A minibinder against S-adenosylmethionine decarboxylase

The surface that the binder covers on S-adenosylmethionine decarboxylase consists mainly of beta strands and their adjoining loops, with exposed aromatic and aliphatic side chains interspersed with polar and charged ones. The binder has 70 residues and lays two helices and an N-terminal loop across it. All structures and binding outcomes described here are computed, and none is measured.

Target sequence: MKNIAPEIFRQRLMVEGFYTITVTREKLDTYLRELAQHLELKIYGDPIIFSPASGMGKEENQGFDAFVPLIDSGISAYVWSAHKFFSIVIYTCKGFDEGKAIAYTKDFFKTTVDVEMMSF

Starting binder sequence: GLVFDEEENNARFEAFLEEMLPLLVQQYKEKGKSDAEARQLAERMVEQERENHQALMEEIRRRLAAEAAQ

Here is the predicted structure of the unmutated complex.
């Protein structure tokens, strides 16, 4: 991805891994709110959490898609329940501590293997 | 390793964006944005979600290719 506006500050971090907890809509709501608090990022609205109805039909696609708006930015979370796999993307116009984001995410999801991360 | 039906996963994601857009518009309006400002902000966030999802799918493809090579 090329940076088409280098004069505008943006920080983006992707973190993904495998969780061991049971992820529910309520836990994902909590995760997004508390992650923002840990990063000193103010949420602008309630998390939007969507779980495909059985109409998608595919077990491997069951899970959650979620987004919490921050001011001019957001945090996204994607969960694939059959694989116990998560991926989050933090996109901000305000700097945040990536180490805190990674550590909190590992602790919340109780990961037992290394997570993957990519700044972009 | 991970097994994804990419077509079905993309359909799931597009359904999410369709639900997310009007909810974001409503949230921005509740915070005092005009109709036009709320739509513009919501559309910007939806497009950012599309870009983020594309980056995620590229990473998943990379991992699947690496697993198949082993």
């Amino acid at each position: 991805m090329k940076n088409i506006a280098p004069e505008i500050f943006r920080q983006r971090l992707m973190v993904e891994g495998f969780y061991t907890i049971t992820v529910t809509r309520e836990k994902l709501d909590t995760y997004l709110r508390e992650l923002a608090q840990h990063l000193e990022l103010k949420i602008y609205g309630d998390p939007i959490i969507f779980s495909p109805a059985s109409g998608m039909g595919k077990e491997e696609n069951q899970g959650f898609d979620a987004f919490v708006p921050l001011i001019d930015s957001g945090i996204s979370a994607y969960v694939w329940s059959a694989h116990k796999f998560f991926s989050i993307v933090i996109y901000t116009c305000k700097g945040f501590d990536e180490g805190k984001a990674i550590a909190y995410t590992k602790d919340f999801f109780k990961t037992t293997v290394d997570v993957e991360m990519m700044s972009f | 390793g991970l097994v994804f039906d990419e077509e079905e996963n993309n359909a799931r994601f597009e359904a999410f964006l369709e639900e997310m857009l009007p909810l974001l518009v409503q949230q921005y309006k509740e915070k005092g944005k005009s109709d036009a400002e709320a739509r513009q902000l919501a559309e910007r966030m939806v497009e950012q979600e599309r870009e983020n999802h594309q980056a995620l799918m590229e990473e998943i493809r990379r991992r699947l290719a690496a697993e198949a090579a082993q």

Each round edits the template, meaning the best design so far, and is judged against it. Edited positions always belong to the binder.

Round 1 introduces Phe16Met + Arg63Ser. Phe16, in the first helix, rests on the target's Phe50, Asp65, Ala66 and Phe67, and Arg63, in the second, forms a salt bridge with target Glu16. From what the model says, the pair likely has little effect on binding, and the template stays. Met16 keeps target Phe50 and Asp65 and reaches Tyr78, while Ser63 only grazes target Met118. A long, flexible hydrophobic side chain can apparently stand in for the ring, and the salt bridge seems dispensable here.

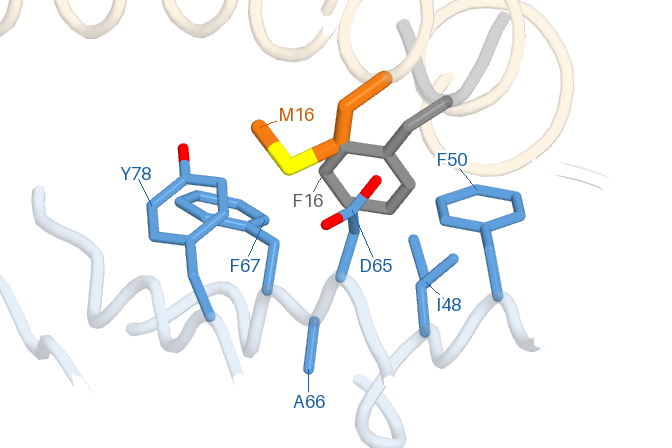
Phe16Met beside target Phe50, Asp65, Phe67 and Tyr78, with the old side chain in gray, the new one in orange and target residues in blue. Dashes in these pictures mark polar contacts in a single prediction; a bond that most other predictions lack is treated as absent in the text.

Round 2 tests Gln27Tyr + Glu49Ser. Gln27, in the first helix, lies against target Gly45 and hydrogen-bonds to the backbone of Asp46. Glu49, in the second, contacts target Phe67 and hydrogen-bonds to Ser76 and Tyr78. It would seem that these edits leave predicted affinity far lower. No reliable pose emerges, so the new contacts are unknown. Tyrosine may be too bulky beside the target loop, or serine too short to reach the hydroxyl groups.

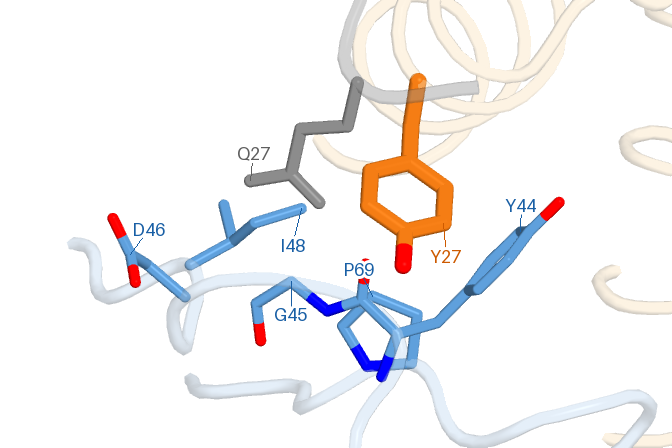
Gln27Tyr near target Tyr44, Gly45, Asp46 and Ile48.

Round 3 makes Glu8Val + Glu59Ala. Glu8, early in the first helix, lies against target Lys58, while Glu59, in the second, has no stable partner. In this binder, the pair boosts predicted binding, and both edits enter the template. Val8 contacts target Lys58 and Asn61, Ala59 skims target Met14, Glu16 and Met118, and binder Arg12 gains contact with target Met56. Removing a negative charge near target Glu16 may help, as may the added packing of valine, but their contributions cannot be separated.

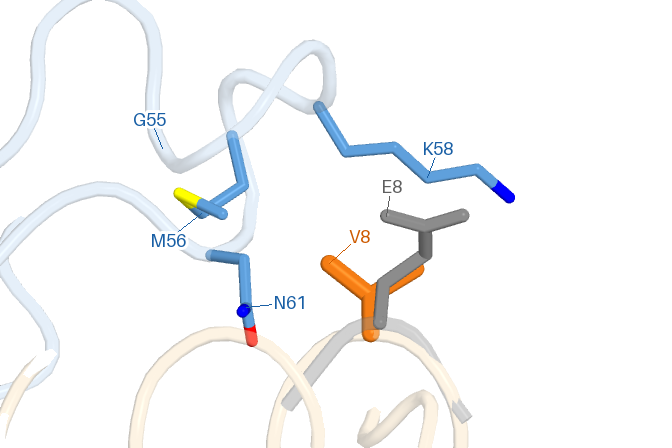
Glu8Val near target Met56, Lys58 and Asn61.

Round 4 combines Asp5Glu + Met20Phe. Asp5, in the N-terminal loop, forms a salt bridge with target Lys58 and lies near the like-charged Glu60. Met20, in the first helix, rests on target Phe67. The prediction for this pair: a worse binder. The pose shifts, Glu5 finds no lasting partner, and Phe20 contacts target Ile48 instead of Phe67. Binder Val8 also loses its contacts. A rigid ring may fit poorly where methionine could bend, although the lost salt bridge could also matter.

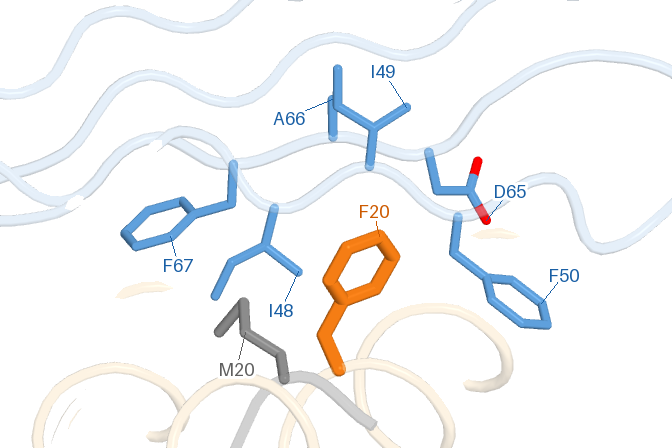
Met20Phe near target Ile48, Phe50 and Phe67.

Round 5 introduces Gln48Asn + Ala59Ile, both in the second helix. Gln48 lies against target Tyr91, and Ala59 is only loosely associated with target Met14, Glu16 and Met118. The computed effect on binding, judged against the template, is about neutral, so neither edit is kept. Asn48 still reaches target Tyr91 and Ile59 settles onto Met14 and Met118, while binder Arg12 loses its packing against target Asp65. There seems to be room for a larger side chain at 59, though filling it brings no net gain in this pair.

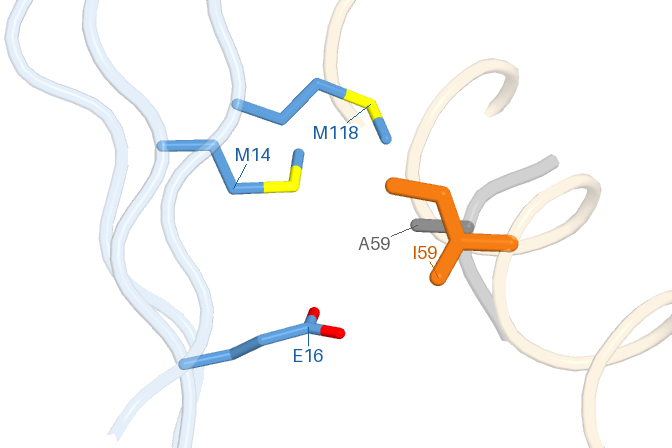
Ala59Ile beside target Met14, Glu16 and Met118.

Round 6 tests Leu41Tyr, at a second-helix position that just brushes target Asp72. From what the model says, the edit likely leaves binding much as it was, and it is not retained. Tyr41 is equally peripheral, and a new contact between binder Lys33 and target Tyr44 brings no evident benefit. Position 41 probably lies too far out for the ring to be buried.

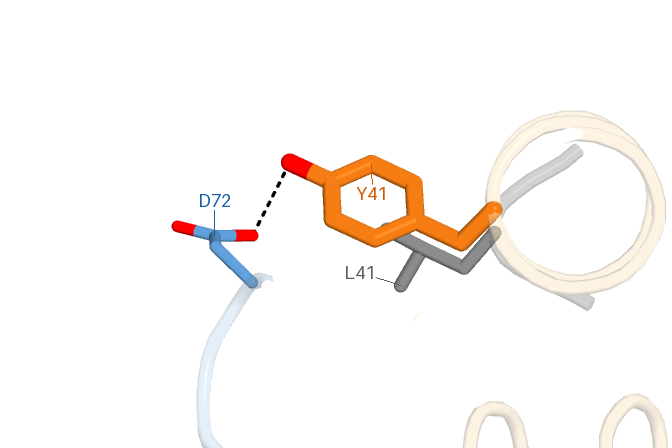
Leu41Tyr near target Asp72.

Round 7 makes Arg44Glu, reversing the charge of a second-helix residue with no persistent target contact. It would seem that this leaves predicted affinity about where it was, and the template is unchanged. Glu44 also lacks a partner, which suggests that the position is largely solvent-exposed.

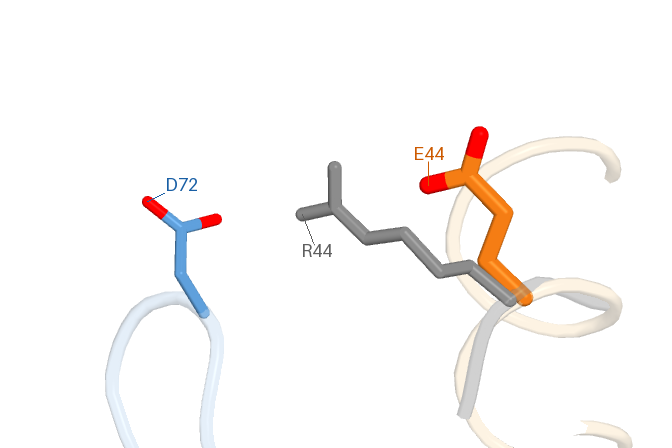
Arg44Glu with target Asp72.

Round 8 combines Phe16Thr + Leu56Met. Phe16 covers target Phe50, Asp65, Ala66 and Phe67, and Leu56, in the second helix, meets target Tyr78 and Trp80. In this binder, the pair sharply reduces predicted binding. Thr16 hydrogen-bonds to target Asp65 and still touches Phe50, but gives up Ala66 and Phe67. Met56 moves to target Met14 and Phe120, and the binder's N-terminal loop loses contacts with target His83. Since methionine is tolerated at 16, threonine may be too small and polar for this patch, though the edit at 56 could share responsibility.

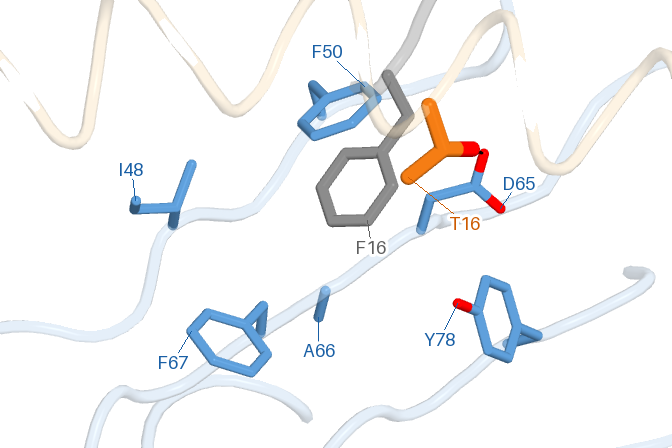
Phe16Thr beside target Phe50, Asp65, Ala66 and Phe67.

Round 9 introduces Gln48Ala + Glu49Arg. Gln48 contacts target Tyr91, and Glu49 hydrogen-bonds to target Ser76 and Tyr78. The expected result: a worse binder. Ala48 no longer reaches the target, whereas Arg49 bonds to the same hydroxyl groups and lies against target Phe67. The pose shifts, and the N-terminal loop loses contacts with target His83 and Lys58. The cost may come from uncovering Tyr91 or from accommodating the longer, oppositely charged arginine.

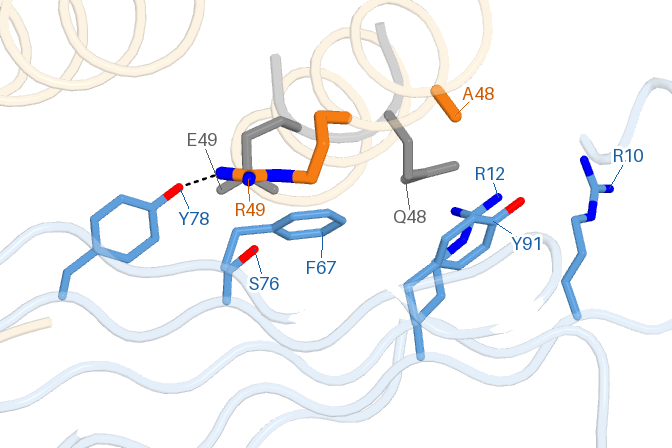
Gln48Ala + Glu49Arg near target Phe67, Ser76, Tyr78 and Tyr91.

Round 10 tests Val3Ala in the N-terminal loop, where Val3 rests against target His83 and hydrogen-bonds to it through the backbone. The predicted effect on binding, relative to the template, is essentially neutral, and valine stays. Ala3 makes only glancing contact with target Glu60 and His83, suggesting that the grip on His83 contributes little in this pose.

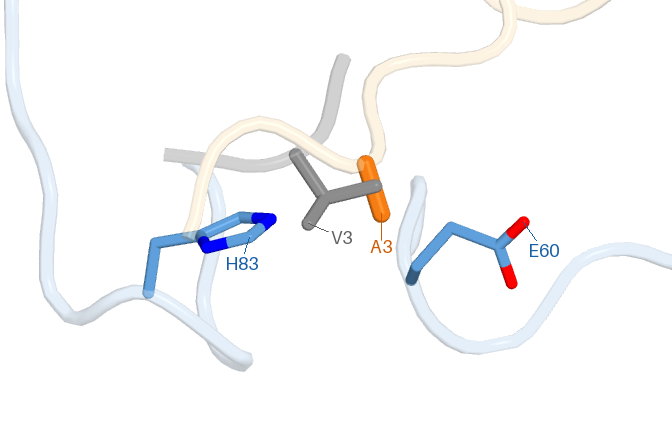
Val3Ala near target Glu60 and His83.

Round 11 makes Glu19Ala + Ala55Leu. Glu19, in the first helix, lies against target Phe50, and Ala55, in the second, against target Phe120. From what the model says, the pair likely diminishes binding. Ala19 still touches Phe50, and Leu55 adds target Met1 and Arg12 to its Phe120 contact. These contacts do not explain the loss. Alanine may cover the Phe50 ring less fully than glutamate, or leucine may be crowded in this pose.

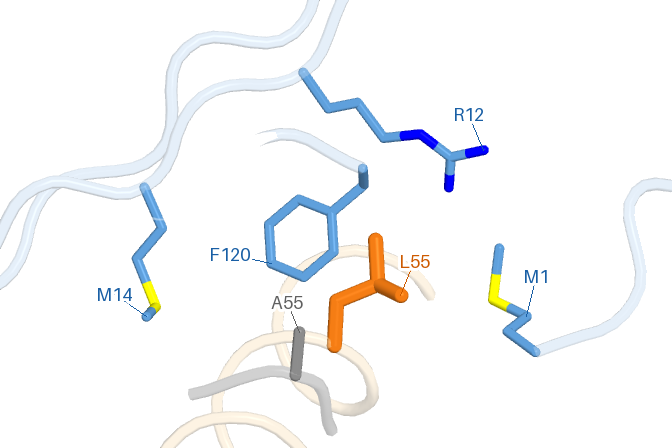
Ala55Leu among target Met1, Arg12, Met14 and Phe120.

Round 12 combines Phe16Val + Glu49Met, replacing the ring over target Phe50, Asp65, Ala66 and Phe67 and the carboxylate that bonds to target Ser76 and Tyr78. It would seem that the pair leaves modelled affinity much lower. The binder cannot be placed with confidence. Valine, like threonine, is short and beta-branched, and so may both underfill the patch and weaken the helix. Methionine at 49 cannot make the original hydrogen bonds, which is another possible cause.

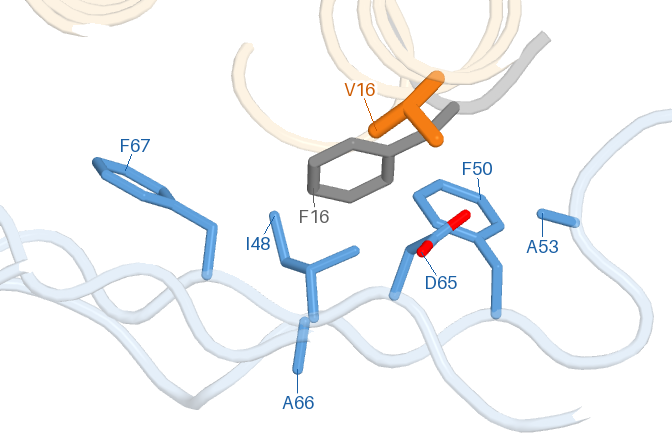
Phe16Val near target Phe50, Asp65, Ala66 and Phe67.

Round 13 introduces Phe13Ile + Met20Trp in the first helix, where Phe13 contacts target Tyr78 and Met20 contacts target Phe67. In this binder, the edits greatly reduce predicted binding. Ile13 keeps Tyr78 and Trp20 spans target Ile48 and Phe67, but the N-terminal loop loses contacts with target His83, and binder Arg12 leaves target Gly63. Together with round 4, this hints that large rings at 20 disturb the fit, although neither round isolates that edit.

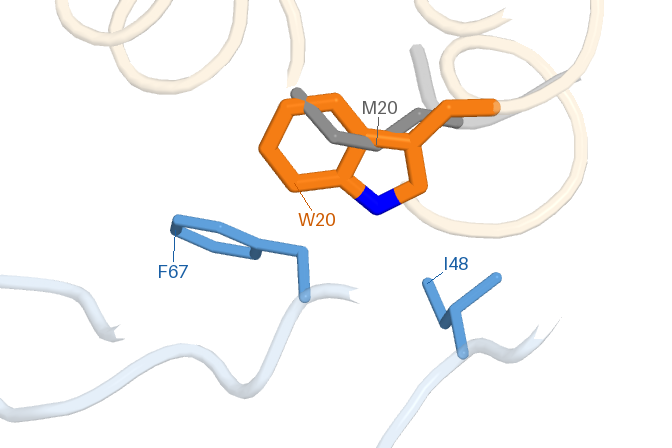
Met20Trp beside target Ile48 and Phe67.

Round 14 tests Arg12His + Leu56Trp. Binder Arg12, in the first helix, forms a salt bridge with target Asp65, hydrogen-bonds to the backbone of Asn61, Phe64 and Val79, and lies against Pro52, Met56 and Gly63. Leu56 meets target Tyr78 and Trp80. The model's verdict: a far worse binder. No dependable pose is found. Histidine, shorter and mostly uncharged, is unlikely to reproduce the arginine's network, and tryptophan may also crowd the target's aromatic residues.

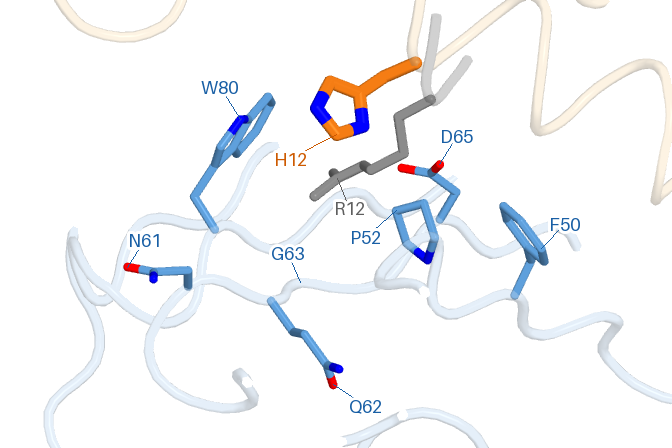
Arg12His near target Pro52, Asn61, Gly63, Asp65 and Trp80.

Round 15 makes Asn9Arg. Asn9, in the first helix, lies against target Trp80 and hydrogen-bonds to it. The computed effect on binding, judged against the template, is a large improvement, and the edit is carried forward. Arg9 forms a salt bridge with target Glu16, and the pose shifts. Binder Val3 now meets target Phe18 and Phe85, and binder Phe4 meets His83, while the Val3 backbone bond to His83 and the Asp5 salt bridge to target Lys58 are lost. The gain belongs to this edit alone, and probably reflects both the new charge pair and the repacked loop.

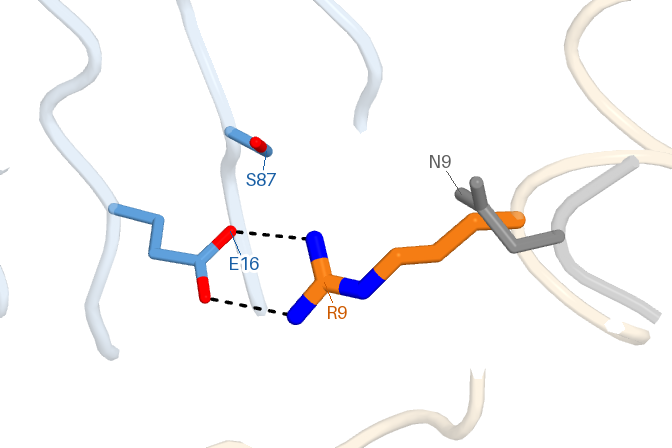
Asn9Arg near target Glu16 and Ser87, with the old binder laid onto the new pose.

Round 16 introduces Arg12Met. In the current template, binder Arg12 pairs with target Asp65, bonds to the backbone of Phe64 and Val79, and lies against Tyr78 and Trp80. From what the model says, the edit likely weakens binding. Met12 retains only Tyr78. Methionine has much of arginine's length but neither its charge nor its hydrogen-bond donors, so the guanidinium group appears to be what this site needs.

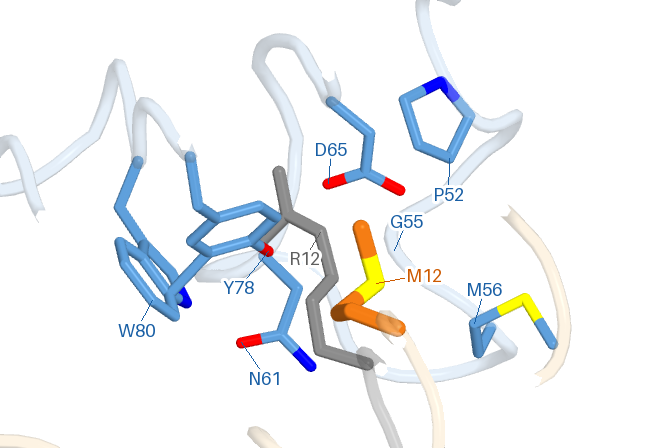
Arg12Met near target Asp65, Tyr78 and Trp80.

Round 17 combines Val3Pro + Ala55Leu. Val3 rests on target Phe18 and Phe85, and Ala55 on target Phe120. It would seem that the pair leaves predicted affinity higher, and both edits are adopted. Pro3 keeps Phe85, Leu55 contacts target Arg12 and Phe120, and binder Phe16 extends to target Ile48. Proline may stiffen the loop while leucine adds buried surface. Ala55Leu also belongs to the losing pair in round 11, so the different partner edit or the altered pose may account for the contrast.

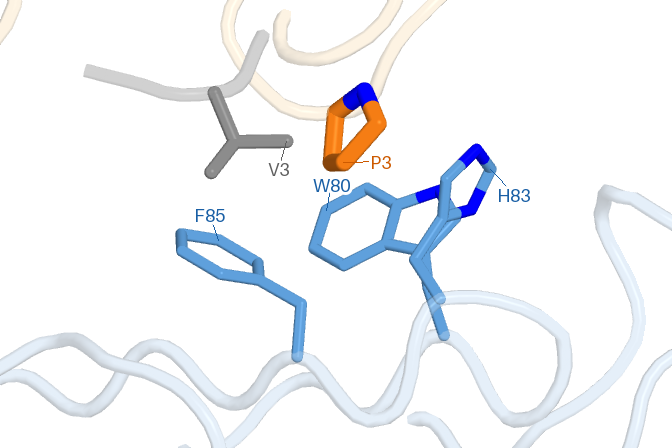
Val3Pro near target Trp80, His83 and Phe85, with the old binder laid onto the new pose.

The best design overall is that of round 17, carrying Val3Pro + Glu8Val + Asn9Arg + Ala55Leu + Glu59Ala. It is predicted to bind far better than the starting design, with a confidently modelled interface.

Final binder sequence: GLPFDEEVRNARFEAFLEEMLPLLVQQYKEKGKSDAEARQLAERMVEQERENHQLLMEAIRRRLAAEAAQ

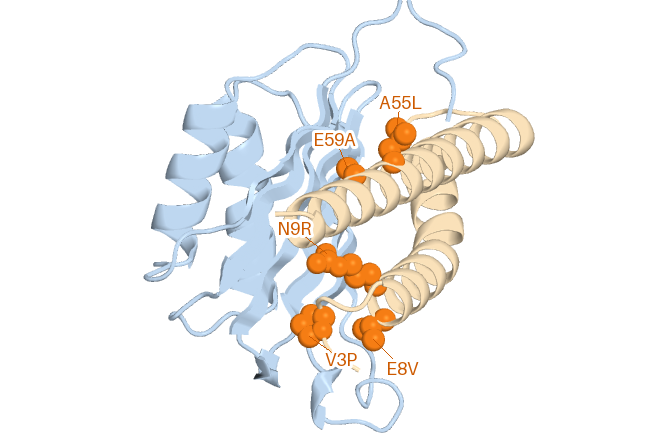
The whole final complex, with the target in pale blue, the binder in pale orange and side chains that differ from the start as orange spheres.

The predictions favor a binder with two arginines on its first helix: one at 9 to pair with target Glu16, and one at 12 to engage target Asp65 and the nearby backbone. These have the firmest support, since each is tested by a single edit. The favored design also covers the target's Ile48, Phe50 and Phe67 with hydrophobic side chains, including a large one at 16, a flexible methionine at 20 and leucines at 23 and 24. Its Pro3 and Phe4 rest on target Phe85, and Leu55 and Leu56 on target Phe120. Among polar residues, Gln27 bonds to the backbone of target Asp46, Gln48 bonds to target Tyr91, and Glu49 lies against target Phe67.

The predictions argue against removing the arginine at 12. Less certainly, because the evidence comes from paired edits, they also disfavor short beta-branched residues at 16, large rings at 20 and replacement of Glu49. The peripheral positions 41 and 44 tolerate the changes tried but offer no predicted gain.